A binder for this site on YunG, a protein from Gammaproteobacteria, had to cover a chemically mixed surface. Acidic and polar side chains lay close to aromatic rings and prolines, spread over helices, strands and loops, and burying the greasy parts of such a surface risks leaving its polar groups without water or a partner.

The target sequence was: MKPSIDDVLKALQESWSLESTEEPENWTPSNPSRGQCGISSLIINDYFGGKLVLWKVFLRGEQVGFHYSNELPGGTPFDSTGDQFWESEELKEPSPFERPDKPPKNGAERYLNLSNLVRSKLENYRAEVKVST

The starting binder, a 122-residue nanobody (VHH), was: EVQLVESGGGVVQPGGSLRLSCAASGFTSSFSKMYWYRQAAGIERELIASITGIGYANYADSVKGRFTISRDNSENTMYLQMNSLRAEDTGLYYCVKYLGFMSYKSNNPYVWGQGTLVTVSS

Computed backbone of the complex, before any changes:
């Protein structure tokens, strides 16, 4: 009863909001993954396991932040939110690491709320499947 | 290997219409963000439209109100309806998709099609 990665991506896309982003000033419905990478990577890890990946974000050659993505079991890199970046932003120096056992220090409530929305969407997708009569 | 194939380009008079299609094949999420870019001769390519996996669109000012992007996730296909075409719309139109999966060789999570030529001439 495990969802596909496509199901989880659909649920994330339908659940991302101003309440789940850490960059509300930069968030729009047409760029919904903006500011969502930390909590989204935890949710991908919840369903599929593997490692997290930390990136450095550069703007005009100067580091301005960090970005999180995933390494799925078997080593396949995956980034559910890598489309958030403006053309001037550049990701460098990926570094895989094991997910910490502790909850995130920042964004724990945003993580739990987004995780609950994703679970609810996935349950609804299964309820919408109809048996041929 | 993911491939994007554009179609629907051609020659049309000013004021005319064209509909471009982009079919994605290979293993890729049906909910990845997709884009239309265009490139005229001697000019840097221009992002003209984007569409999220759930259908939210954004447009460059140069095409807003004339072009409509849409997608069919069940067919892994994106469309661009181009109306009220002008000579300055002439160029090579590229489909672009965000994969989410990256090749370790390139570290490039985007895939580009080969383009389809649109010519608007009297």
């Amino acid at each position: 009863m495990k969802p596909s990665i496509d199901d989880v991506l659909k649920a994330l896309q339908e659940s991302w909001s101003l309440e789940s982003t850490e960059e509300p000033e930069n968030w729009t419905p047409s760029n919904p993954s903006r500011g969502q990478c930390g909590i989204s990577s935890l949710i991908i890890n919840d369903y599929f396991g593997g490692k997290l990946v930390l990136w450095k974000v550069f703007l005009r050659g100067e580091q301005v932040g960090f970005h999180y993505s995933n390494e799925l079991p078997g080593g396949t890199p995956f980034d559910s939110t890598g489309d958030q970046f403006w053309e001037s932003e550049e990701l460098k120096e990926p570094s895989p690491f094991e997910r910490p056992d502790k909850p995130p220090k920042n964004g724990a409530e945003r993580y739990l709320n987004l995780s609950n929305l994703v679970r609810s969407k996935l349950e609804n997708y299964r309820a919408e499947v109809k048996v041929s009569t | 290997e993911v491939q994007l194939v554009e179609s629907g380009g051609g020659v049309v008079q000013p004021g005319g219409s064209l509909r471009l299609s982009c079919a994605a094949s290979g293993f890729t999420s049906s909910f990845s963000k997709m884009y239309w870019y265009r490139q005229a001769a001697g000019i840097e390519r221009e992002l003209i439209a984007s569409i999220t996996g759930i259908g939210y669109a954004n447009y460059a000012d140069s095409v807003k109100g004339r072009f409509t992007i849409s997608r069919d996730n069940s067919e892994n296909t994106m469309y661009l309806q181009m109306n009220s075409l002008r000579a300055e719309d002439t160029g090579l139109y590229y489909c672009v998709k965000y994969l989410g999966f990256m090749s370790y060789k390139s570290n490039n999570p985007y895939v580009w099609g080969q383009g389809t030529l649109v010519t608007v001439s009297s």

Residues are numbered sequentially along each chain, with no antibody numbering scheme. All structures and binding outcomes here came from computation, and none was measured. Each trial was built on the incumbent, meaning the best design so far, and compared with it.

Trial 1 made the substitution Y98R in CDR3, where the tyrosine lay against target G82 and D83 and hydrogen-bonded to the backbone of D79 and G82. Predicted binding was greatly reduced, and the variant could not be placed reliably on the target. An arginine beside aspartates looked attractive on paper, but this spot probably depended more on the fit of a flat ring than on opposite charge.

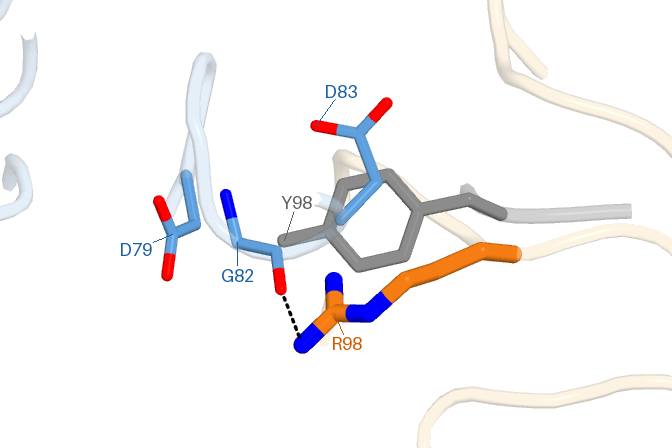
Y98R is shown with target D79, G82 and D83, with the old side chain in gray, the new one in orange and target residues in blue. These views use one predicted model apiece and draw its polar contacts as dashes; the description keeps to bonds found in a majority of the models.

Trial 2 combined S30R in CDR1 with G53V in CDR2. Binder S30 had hydrogen-bonded to target D6 through both side chain and backbone, while the backbone of G53 bonded to target Q13. The pair was expected to hurt badly, and no trustworthy complex emerged. Larger side chains may have crowded the target helix, though the blame could not be divided between them.

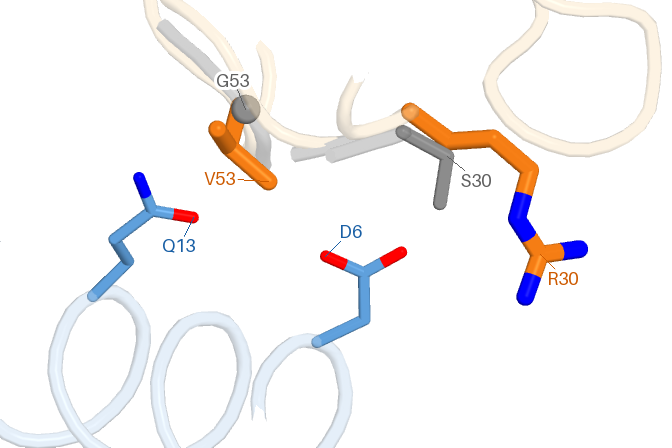
S30R and G53V appear with target D6 and Q13.

Trial 3 changed only the glycine that bonded to target Q13, through G53H. Predicted binding fell sharply, leaving the binding geometry uncertain. Glycine allows a close approach and backbone angles that other residues find costly, and either property could have mattered here.

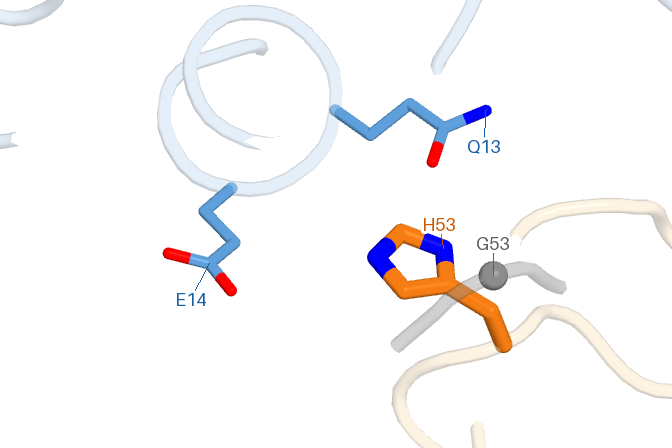
G53H is drawn beside target Q13 and E14.

In trial 4, Y98H put a smaller ring in place of the tyrosine that met target D79, G82 and D83. Predicted binding was reduced, though less severely than with arginine. No dependable contacts could be read, but histidine plausibly kept some of the flat shape while lacking tyrosine's reach.

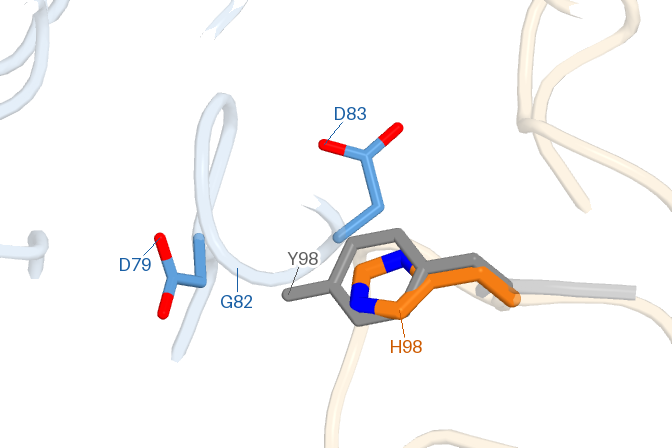
Y98H is shown with target D79, G82 and D83.

Trial 5 tested F31D in CDR1. The phenylalanine rested on target D6 and K10, and its backbone hydrogen-bonded to Q13. This substitution was expected to hurt a great deal. The modelled arrangement was unreliable, but a likely cause was the loss of the ring together with a negative charge placed near target D6.

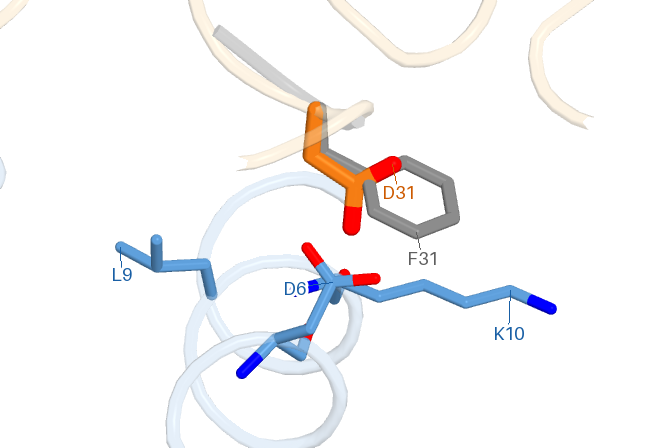
F31D is laid onto the earlier design's pose, with target D6, L9 and K10.

Trial 6 paired Y98N with G100Y in CDR3. Y98 had engaged target D79, G82 and D83, whereas G100 offered only a backbone-to-backbone hydrogen bond with D79. Together they reduced predicted binding. N98 merely grazed G82 and D83, while Y100 kept the backbone bond, settled against target L9, F78 and S80, and hydrogen-bonded to Q13 and D83. Elsewhere, binder Y37 gained a bond to target E87, but binder S30 and G53 lost their backbone bonds to D6 and Q13. Losing the ring at 98 may have outweighed the new contacts, or Y100 may have shifted the binder, and this trial could not distinguish the two.

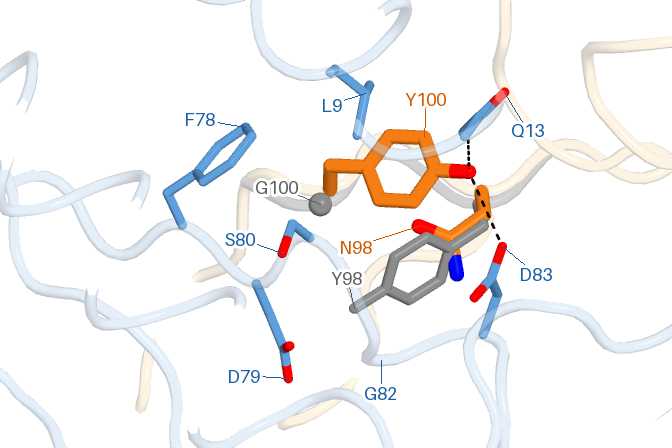
Y98N and G100Y appear among target L9, Q13, F78, D79, S80, G82 and D83.

Trial 7 replaced two CDR3 tyrosines through Y98I and Y110L. Y110 had only brushed target G82 and D83, the residues on which Y98 sat. The reduction in predicted binding was large, with no credible placement of the binder. Neither substitution was isolated, although the result fitted a preference for tyrosine at 98.

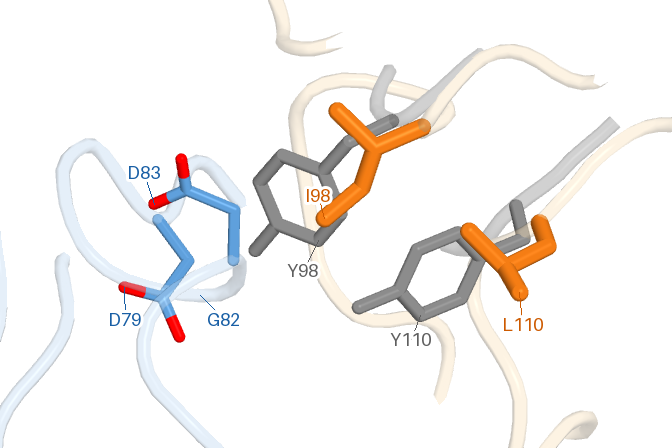
Y98I and Y110L are drawn with target D79, G82 and D83.

Trial 8 introduced S29N at a CDR1 serine that hydrogen-bonded to target D6. Predicted binding was essentially unchanged, so the incumbent kept its serine. N29 made only glancing contact with target D6 and L9, and the bond from binder G53 to Q13 disappeared. Those hydrogen bonds apparently contributed little, which suggested that glycine mattered at 53 mainly for its size or flexibility.

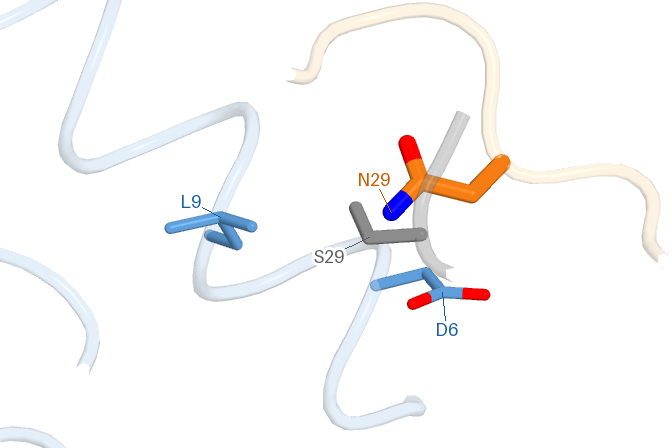
S29N is shown beside target D6 and L9.

Trial 9 tried G53M, placing a flexible, unbranched side chain where the backbone met target Q13. It was expected to hurt severely, and the complex could not be modelled with confidence. Since methionine fared like histidine, and like valine in its pair, there was probably little tolerance for bulk here.

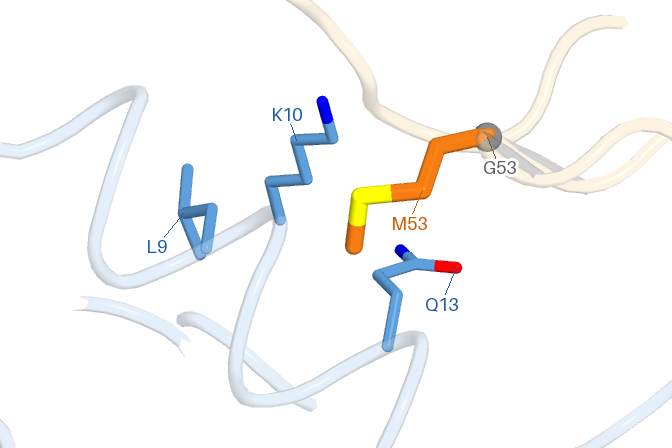
G53M is overlaid on the earlier design's pose, with target L9, K10 and Q13.

Trial 10 made M102F in CDR3, where methionine lay across target W55 and P77. Predicted binding improved, and this variant became the incumbent. F102 retained both partners and added target F78, while binder Y104 and N107 also came to rest on W55. A rigid aromatic face probably matched this patch of rings better than a flexible chain did.

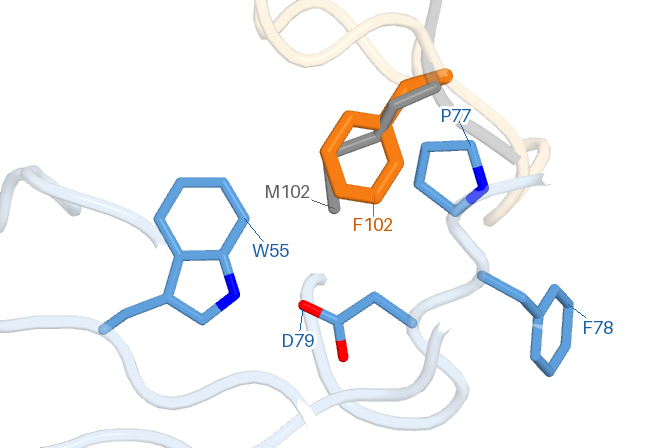
M102F appears with target W55, P77, F78 and D79.

Trial 11, now carrying F102, tested Y104I at a CDR3 tyrosine that covered target W55, P77 and P94. The substitution was expected to hurt. I104 found no lasting contact, and the losses extended to other loops: binder S30 gave up its backbone bond to target D6, F31 its packing against D6, and I54 its packing against Q13. The shorter, branched side chain likely could not span the gap, letting the binder shift.

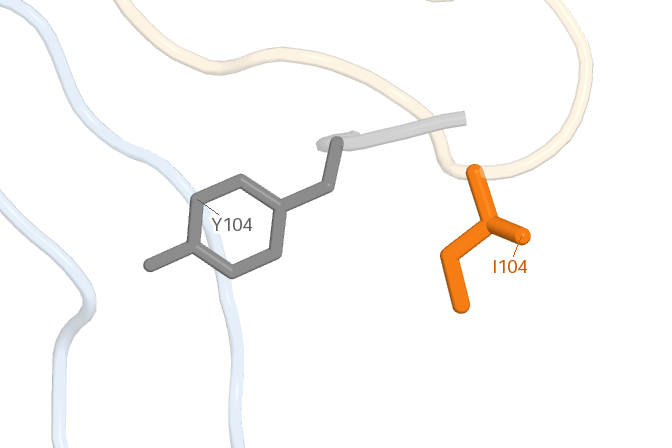
Y104I is shown with the old binder laid onto the new pose and no target residues drawn.

Trial 12 applied F31E to the ring that leaned on target D6 and K10. Predicted binding was strongly reduced, and no reliable geometry was obtained. Glutamate's extra length served no better than aspartate, suggesting that any attraction to K10 could not repay the lost ring and the acid near D6.

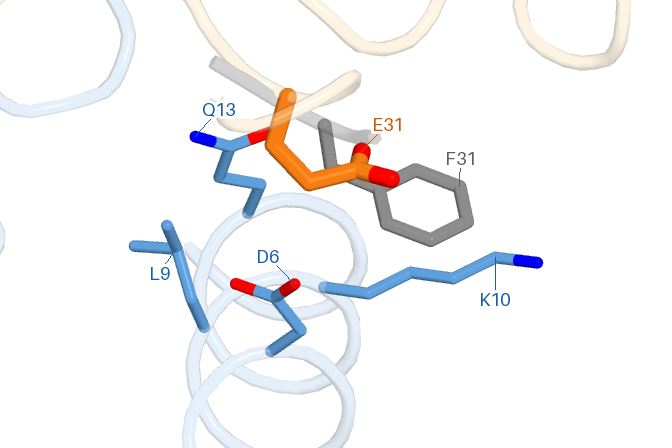
F31E is drawn with target D6, L9, K10 and Q13.

Trial 13, Y56F, removed the hydroxyl from a CDR2 tyrosine resting on target P29. It left predicted binding about the same and was not carried forward. F56 sat on the same proline, so the ring seemed sufficient for that contact.

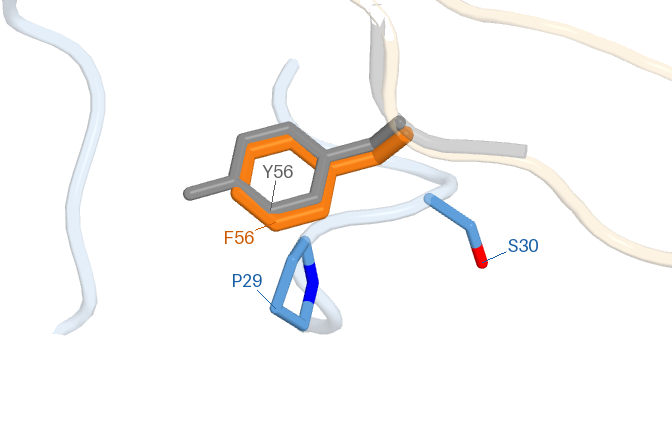
Y56F appears next to target P29 and S30.

Trial 14 made G100H at the glycine whose backbone paired with that of target D79. Predicted binding was greatly improved, and H100 joined F102 in the incumbent. The histidine preserved that pairing, added a hydrogen bond to the D79 backbone, and nestled against target L9, F78 and S80. Meanwhile, binder Y98 lost its bonds to D79 and G82, and binder F101 lost contact with target L72. Filling the space left by glycine probably more than covered these costs. Y100 had reached the same patch in trial 6, but the accompanying Y98N prevented a fair comparison of the two rings.

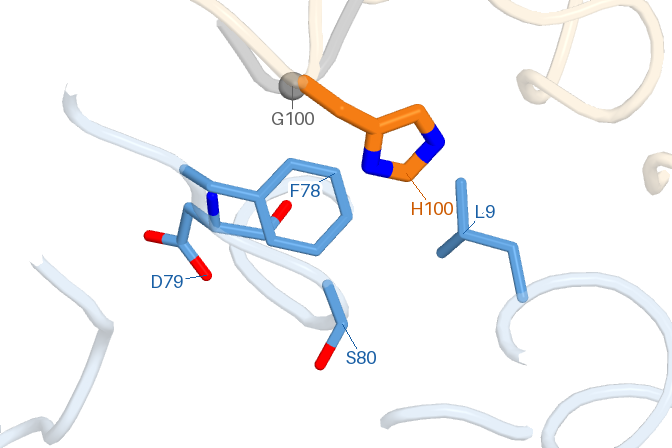
G100H is shown with target L9, F78, D79 and S80.

Trial 15 combined F31Y with P109R. F31 lay on target D6 and K10 with a backbone bond to Q13, while P109 in CDR3 had no consistent partner on the target. The pair was expected to help, and both were kept. Y31 reproduced the phenylalanine's contacts, and R109 formed a salt bridge with target D79. Binder Y98 recovered its bonds to the D79 and G82 backbone, and F102 gained packing against P77. The salt bridge was a tempting explanation, but neither substitution was tested alone.

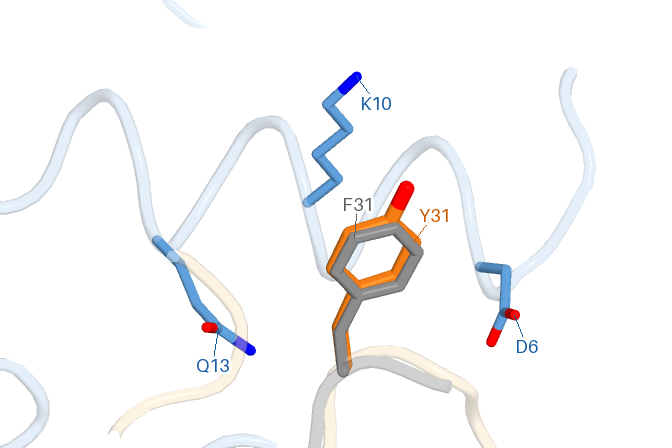
F31Y is drawn with target D6, K10 and Q13.

The best design overall carried F31Y, G100H, M102F and P109R. Its predicted binding was greatly improved over the start, and its interface was modelled with confidence.

Its sequence was: EVQLVESGGGVVQPGGSLRLSCAASGFTSSYSKMYWYRQAAGIERELIASITGIGYANYADSVKGRFTISRDNSENTMYLQMNSLRAEDTGLYYCVKYLHFFSYKSNNRYVWGQGTLVTVSS

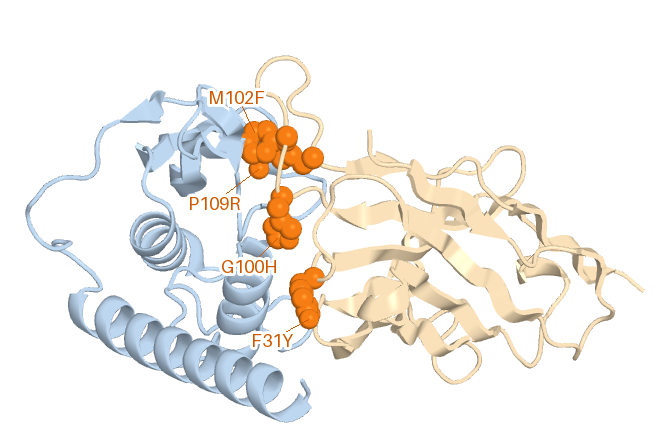
The whole final complex is shown with the target in pale blue, the binder in pale orange and the side chains that differ from the start as orange spheres.

Taken together, the predictions favored a ring-rich CDR3: tyrosine at 98 against target G82 and D83, histidine at 100 filling the space by L9, F78 and S80, and aromatics at 102 and 104 over W55 and P77. Binder F101 covered target I5, T76 and F78 but was never varied. Along the target helix bearing D6, K10 and Q13, they favored phenylalanine or tyrosine at binder position 31 and glycine at 53. Arginine at 109, facing target D79, was supported only in combination with Y31, while binder positions 29 and 56 tolerated conservative changes. The predictions argued against acids at 31, bulk at 53, isoleucine in place of the ring at 104, and replacing Y98, even with a positive charge that appeared to complement the nearby aspartates.